Target, a DUF6455 domain-containing protein from Methyloceanibacter: MTDPKPELAGFHRQVLMEDMMETVGVEQFDVVDLDGGQSYIRARANCHACECKDACSNWLSANAAGDPQPFCPNASLFQTVKG

Starting design, a 68-residue minibinder: SKHVNLIKMLGNQMPSSKEEAYFLIDTIKSILNIIDKDPKVSKAEKRAVRRAGNRAIKKLKRAAKKLN

This is the structural model for those sequences.
Amino acid sequence: MTDPKPELAGFHRQVLMEDMMETVGVEQFDVVDLDGGQSYIRARANCHACECKDACSNWLSANAAGDPQPFCPNASLFQTVKG
Amino acid sequence: SKHVNLIKMLGNQMPSSKEEAYFLIDTIKSILNIIDKDPKVSKAEKRAVRRAGNRAIKKLKRAAKKLN
């Protein structure tokens, strides 16, 4: 599948963000609740525009654990929420 | 509630493409699911958020039909 429909592209990116959050130990509700949802909206937008999706997918598929990775545009946010 | 207000704000966006409209729709759906699954959120708030979310999604779907 080399030409995904626009309405499906957003869904695929959201799944990667959910997998990353689970992997690094960040609860989605905590991000949604953090600042009236603004950080959550920004995090989704960052993943939607992300140019590092292959690095993200590859990292999540391999021995993924621990802290957010530098390639991730949401690394600082996830680290802050994680503590 | 702040979650209802967040949903309403997303539904009132003016997307300029089908991609933006469906990004907003998917965002609302994700928030609805996150809120619905959280045991700390009251039943009344879950219902209010779901109602606001369904209205926002319908509005965005209508807007998407008019876009490229």

The site is a mostly helical surface. From binder helix 1, Lys2 and His3 make polar contacts with target Asp33, while Leu6 and Leu10 cover target Ile41. Binder helix 2 runs from target His48 past Arg44 and Tyr40 to Phe29, which the following binder loop also contacts. None of these binders has been made or assayed; all structures and outcomes are computed. Each candidate derives from the parent sequence, the best design up to that point.

## Candidate 1

Applied to the parent sequence, p.His3Trp/p.Leu10Phe strongly disfavors predicted binding. In the parent, binder His3 rests on target Phe29 and hydrogen-bonds to target Asp33, while binder Leu10 meets target Ile41. The variant cannot be placed reliably. The larger rings may crowd helix 1 away from the target, but their effects cannot be separated.

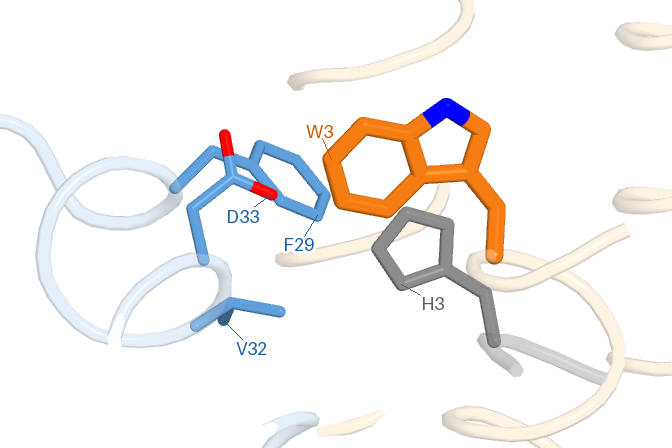
Binder p.His3Trp near target Phe29, Val32 and Asp33, with the old side chain gray, the new one orange and target residues blue. Dashes in these pictures mark polar contacts in a single prediction; the discussion ignores those that don't recur across predictions.

## Candidate 2

With p.Tyr22Met/p.Val41Ile, modelled binding weakens. Binder position 22 has no stable contact before or after. In the binder loop, Val41 lies against target Phe29, whereas isoleucine only grazes target Asp33. Binder Lys2 and His3 lose their bonds to that aspartate and meet target Gly36, suggesting a shift of helix 1.

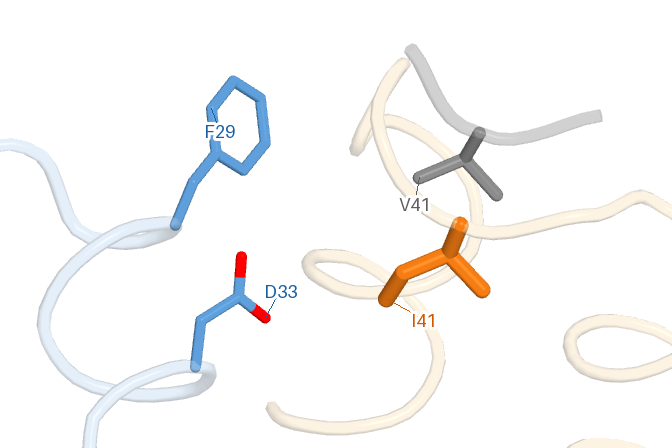
Binder p.Val41Ile with target Phe29 and Asp33.

## Candidate 3

Predicted engagement of the target by the p.Leu6Gln/p.Thr27Asp variant falls sharply. Binder Leu6 originally covers target Gly37 and Ile41, and binder Thr27 both packs against and hydrogen-bonds to target Arg44. Aspartate could in principle pair with arginine, but no dependable complex emerges, possibly because both substitutions remove nonpolar surface.

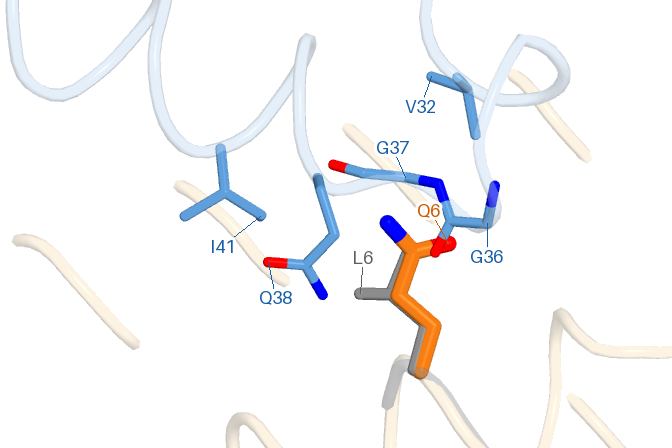
Binder p.Leu6Gln, overlaid on the parent pose, with target Gly37, Gln38 and Ile41.

## Candidate 4

If p.Phe23Tyr/p.Ile34Leu is introduced, binding is expected to weaken greatly. In the parent, binder Phe23 lies across target Arg44, Ala45 and His48, and binder Ile34 sits among target Gln28, Phe29, Val32 and Tyr40. The variant's placement is uncertain, which suggests that at least one of these patches is sensitive even to conservative changes.

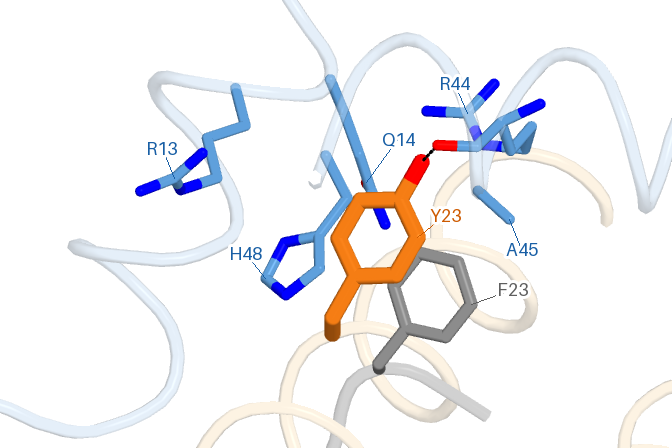
Binder p.Phe23Tyr with target Arg44, Ala45 and His48.

## Candidate 5

Against the parent sequence, p.Asn5Glu/p.Ile34Leu is computed to bind far worse. Binder position 5 makes no lasting contact in either form. Leucine at binder position 34 keeps target Gln28 but loses Phe29, Val32 and Tyr40, and the binder loop also releases target Phe29. Isoleucine's branching probably fits this hydrophobic patch better, although the substitution is not tried alone.

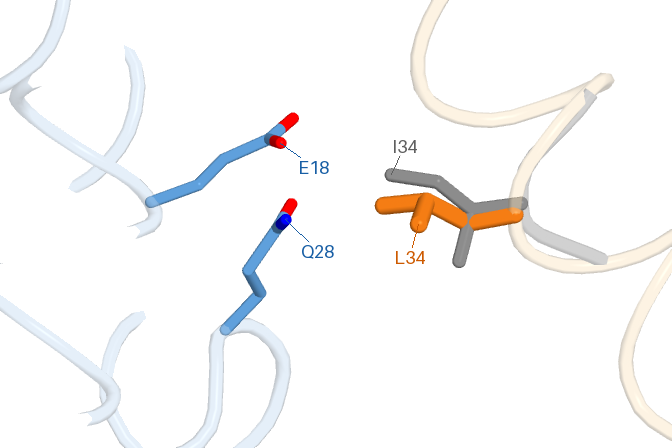
Binder p.Ile34Leu with target Glu18 and Gln28, the old binder overlaid on the new pose.

## Candidate 6

Applied to the parent sequence, p.Glu19Phe/p.Ile31Tyr heavily disfavors modelled binding. Binder Glu19 originally hydrogen-bonds to target His48, and binder Ile31 leans on target Tyr40. Phenylalanine cannot make that bond and tyrosine may be too bulky, but there is no trustworthy structure to confirm either explanation.

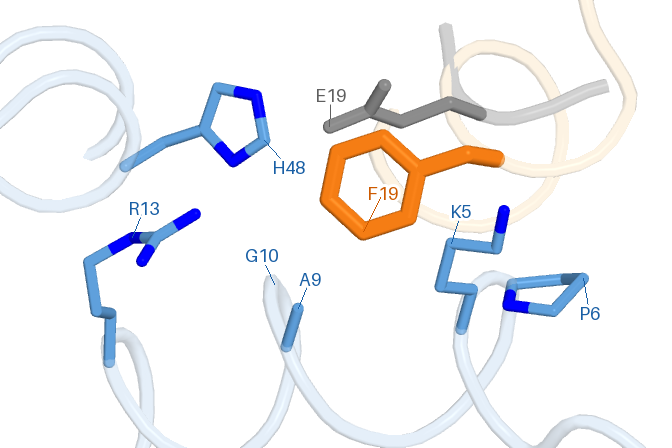
Binder p.Glu19Phe with target Pro6, Arg13 and His48.

## Candidate 7

With p.Glu19Arg/p.Phe23Tyr, predicted binding declines. Binder Arg19 loses the bond to target His48 and only brushes target Glu7. Binder Tyr23 keeps target His48 but trades packing on Arg44 and Ala45 for a hydrogen bond to the Ala45 backbone. A salt bridge forms between binder Asp26 and target Arg44 as that between binder Lys2 and target Asp33 breaks. The new polar contacts apparently do not repay the losses.

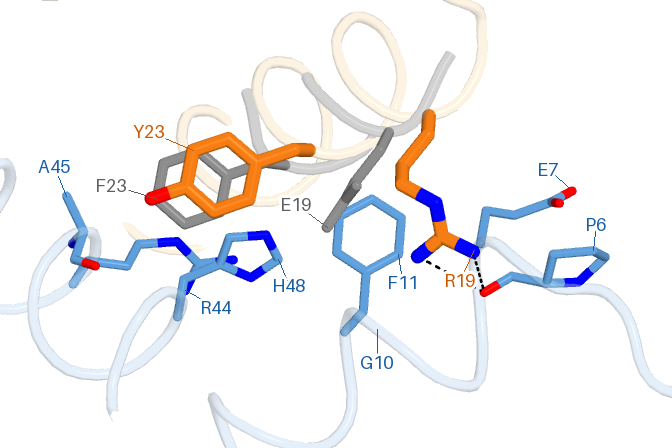
Binder p.Glu19Arg/p.Phe23Tyr with target Glu7, Arg44, Ala45 and His48.

## Candidate 8

Predicted engagement by the p.Met14Lys/p.Lys40Arg variant strengthens, and it becomes the parent sequence. Neither binder loop position holds the target beforehand, and position 14 still does not. Binder Arg40, however, forms salt bridges with target Glu27 and Asp30 and lies against target Phe29. Its broad, flat guanidinium group suits carboxylates beside an aromatic ring and plausibly explains the gain, though Lys14 may contribute. Meanwhile, binder Ile35 leaves target Phe29, and binder Asp38 now sits near the like-charged target Glu27.

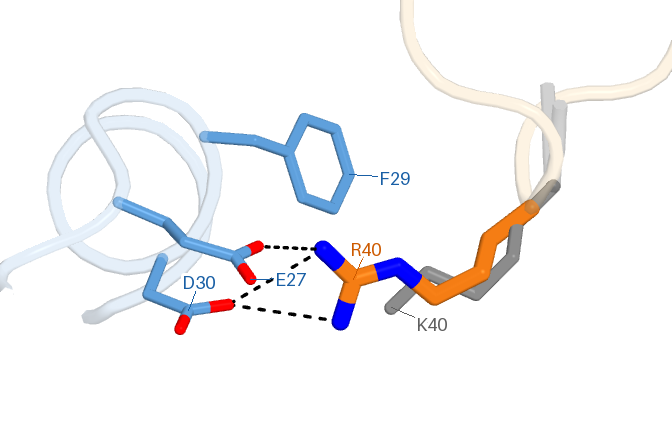
Binder p.Lys40Arg with target Glu27, Phe29 and Asp30.

## Candidate 9

If p.Leu6Phe/p.Arg40Asn is introduced, binding is expected to drop steeply. Binder Phe6 keeps target Gly37 but exchanges Ile41 for Val32 and Tyr40, and helix 1 loses hydrogen bonds to target Asp33. The short, neutral binder Asn40 retains none of the arginine's contacts. Either change could be costly.

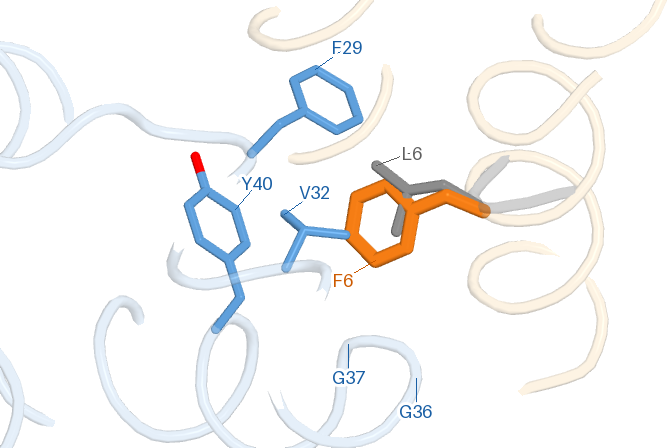
Binder p.Leu6Phe with target Val32, Gly37 and Tyr40, the old binder overlaid on the new pose.

## Candidate 10

Relative to the parent sequence, p.Glu19Met/p.Ile34Phe gives much poorer computed binding. Binder Glu19 only skims target His48 in this parent, whereas binder Ile34 is nestled among target Gln28, Phe29, Val32 and Tyr40. No credible arrangement is found for the variant, perhaps because a rigid ring overfills that patch.

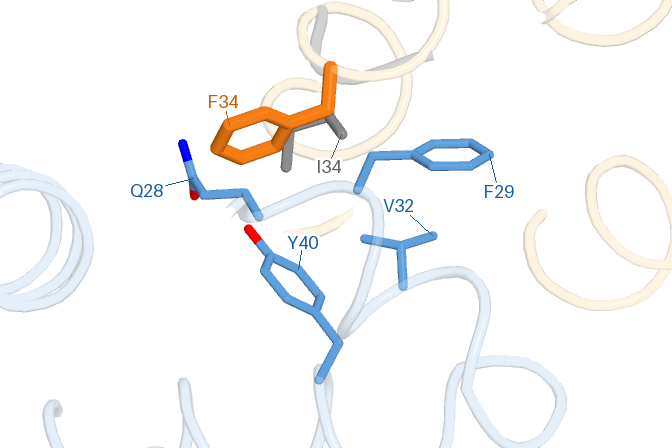
Binder p.Ile34Phe, overlaid on the parent pose, with target Gln28, Phe29, Val32 and Tyr40.

## Candidate 11

Applied to the parent sequence, p.Ser30Val/p.Arg40Lys strongly disfavors predicted binding. Binder position 30 swaps hydrogen bonds to target Gln14 and Arg44 for packing against target Gln14 and Tyr40. Binder Lys40 scarcely reaches target Asp30, and the salt bridges vanish. Positive charge alone thus seems insufficient there, although valine's bulk may add to the penalty.

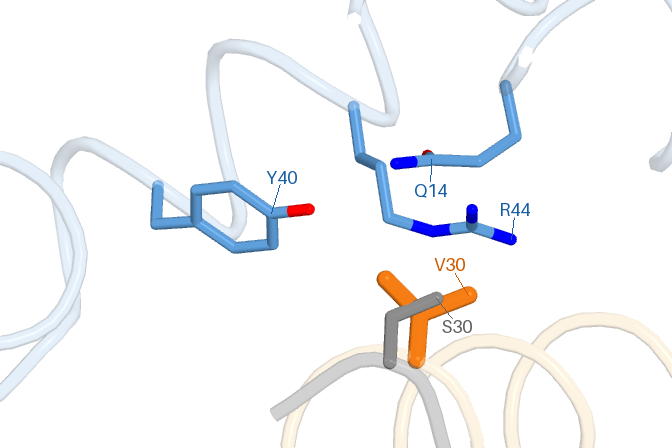
Binder p.Ser30Val with target Gln14, Tyr40 and Arg44.

## Candidate 12

With p.Leu10Asp/p.Asp38Tyr, modelled binding weakens. Binder Tyr38 stays on target Phe29 and removes the like-charge pairing with target Glu27. Binder Asp10 still meets target Ile41 but sets a charge against a hydrophobic side chain, a likely cost. Hydrogen bonds from binder His3 to target Asp33 and from binder Ser30 to target Arg44 also disappear.

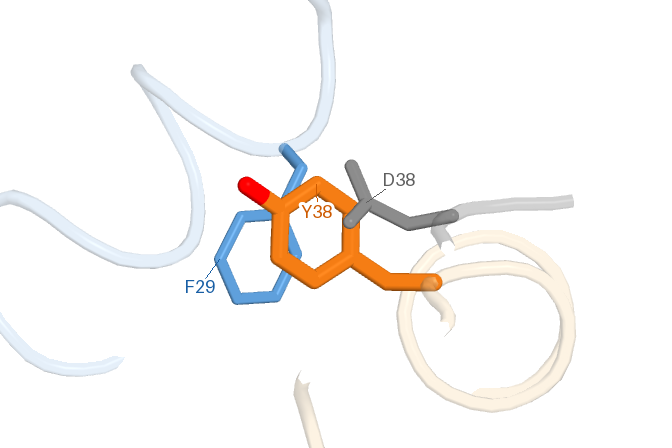
Binder p.Asp38Tyr with target Phe29.

## Candidate 13

Computed engagement by the p.Tyr22Leu/p.Asp26Leu variant wanes severely. In the parent, binder Tyr22 contacts target Asp3, and binder Asp26 lies at the fringe of target Arg44. The variant docks differently, with both leucines on target Phe11, Leu22 also on target Phe29 and Leu26 on target Tyr40. The added hydrophobic surface may encourage a poorer binding mode.

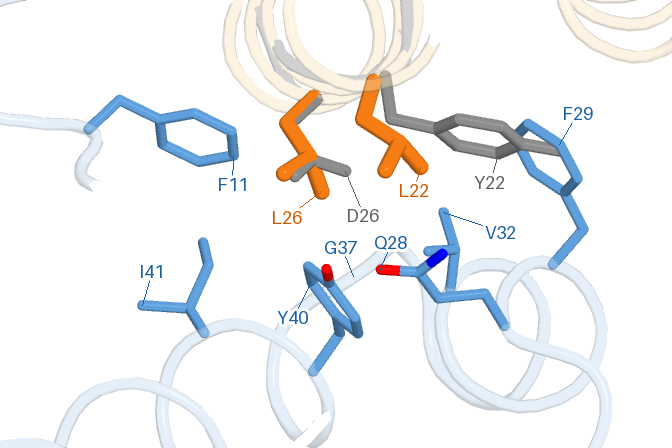
Binder p.Tyr22Leu/p.Asp26Leu with target Phe11, Phe29 and Tyr40, the old binder overlaid on the new pose.

## Candidate 14

If p.Ser30Ala/p.Asp38Ser is introduced, binding is expected to improve, and both substitutions are carried forward. Binder Ala30 gives up the hydrogen bonds to target Gln14 and Arg44 and makes only glancing contact, so those bonds appear dispensable. Binder Ser38 keeps target Phe29 without placing a negative charge near target Glu27, and binder Ile35 returns to that ring. Relief of repulsion and alanine's preference for helices are both plausible causes.

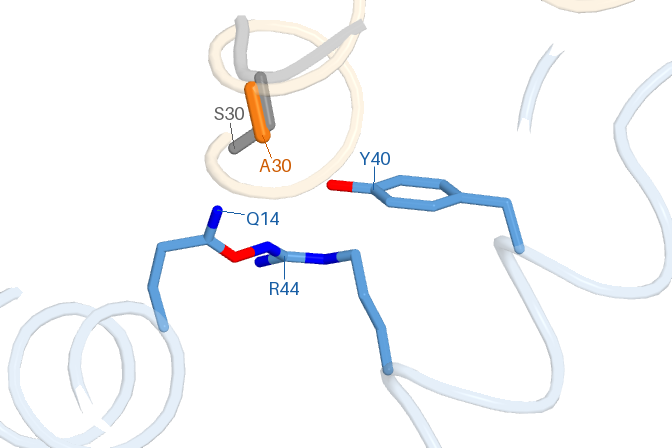
Binder p.Ser30Ala with target Gln14, Tyr40 and Arg44.

## Candidate 15

Compared with the new parent sequence, p.Leu6Arg/p.Ser38Val is predicted to bind far worse. Binder Arg6 retains target Gly37 and Ile41, adds Gly36 and hydrogen-bonds to target Gln38. Binder Val38 remains on target Phe29. However, binder His3 leaves that ring, and binder Arg40 loses its salt bridge to target Glu27. These losses, or a charge on a nonpolar patch, may outweigh the added contacts.

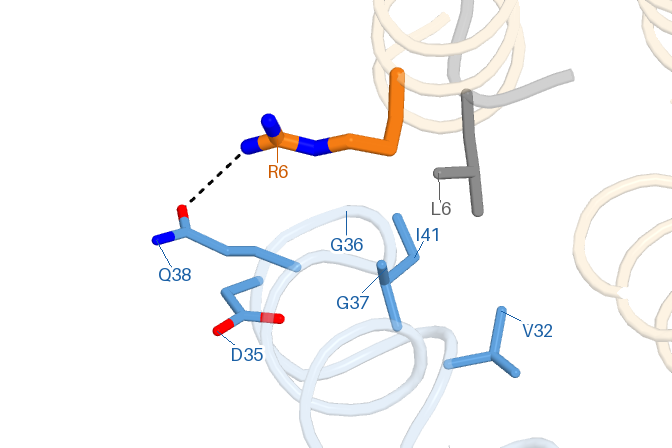
Binder p.Leu6Arg with target Gly36, Gly37, Gln38 and Ile41.

## Candidate 16

Applied to the parent sequence, p.Leu6Met/p.Phe23Tyr disfavors modelled binding. Binder Met6 preserves leucine's contacts with target Gly37 and Ile41. Binder Tyr23 again bonds to the target Ala45 backbone at the expense of packing on target Arg44 and Ala45, and binder Ile35 moves from target Phe29 to Val32. The recurring trade suggests that the hydroxyl is unhelpful, though methionine may share the cost.

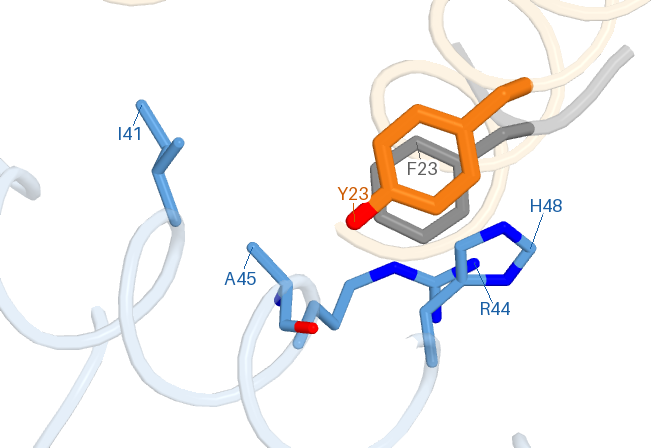
Binder p.Phe23Tyr with target Ile41, Arg44, Ala45 and His48.

## Candidate 17

With p.Leu6Gln/p.Asp26Gln, predicted binding weakens greatly. Binder Gln6 abandons target Gly37 and Ile41 for Gly36. Binder position 26, previously in faint contact with target Arg44, now rests on target Pro6 and hydrogen-bonds to its backbone. Binder Thr27 picks up target Ile41, but this probably does not replace leucine's hydrophobic cover.

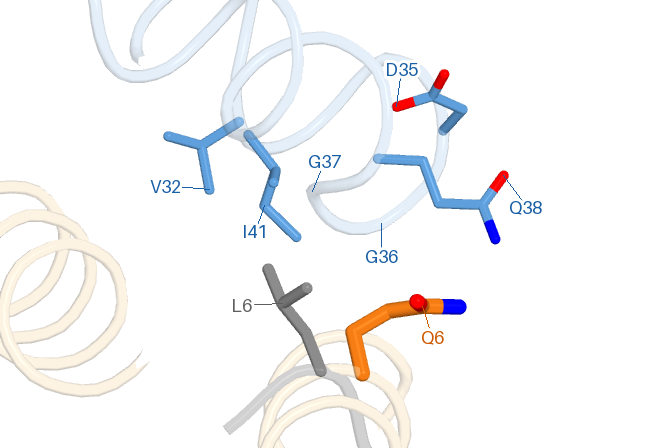
Binder p.Leu6Gln with target Gly36, Gly37 and Ile41.

## Final design and target preferences

The best design is candidate 14, which carries p.Met14Lys/p.Ser30Ala/p.Asp38Ser/p.Lys40Arg and is predicted to bind far better than the start, with a confidently modelled interface.

Final sequence: SKHVNLIKMLGNQKPSSKEEAYFLIDTIKAILNIIDKSPRVSKAEKRAVRRAGNRAIKKLKRAAKKLN

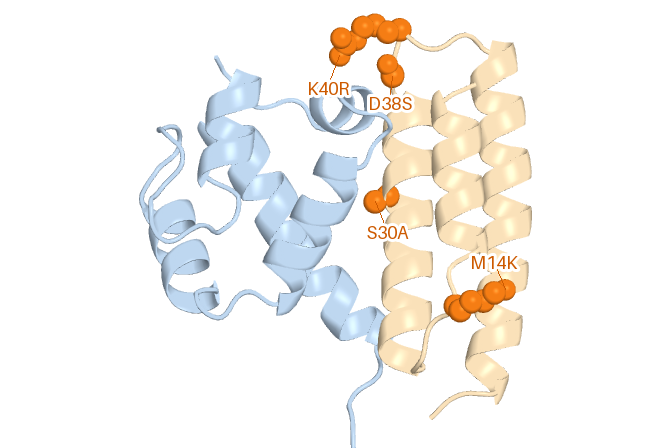
The final complex, with the target pale blue, the binder pale orange and side chains that differ from the start as orange spheres.

Because substitutions come in pairs, preferences at single positions are inferences. The predictions favor a closely fitted nonpolar core: binder Ile34 among target Gln28, Phe29, Val32 and Tyr40; binder Ile31 on target Tyr40; binder Leu6 and Leu10 over target Ile41; and binder Phe23 across target Arg44, Ala45 and His48. Binder His3, Ile35 and Val41 help enclose target Phe29.

Around this core, they favor arginine at binder position 40 to bridge target Glu27 and Asp30, neutral serine at binder position 38 and small alanine at 30. Polar links persist from binder Lys2 and His3 to target Asp33, binder Thr27 to target Arg44, and binder Glu19 to target His48.

In the binder, the predictions argue against reshaping Ile34, adding a hydroxyl to Phe23, placing polar or aromatic side chains at 6 or 10, shortening Arg40, and pairing leucines at 22 and 26. Extra contacts bring no predicted benefit here when they displace the core packing or the bonds to the target's acidic residues.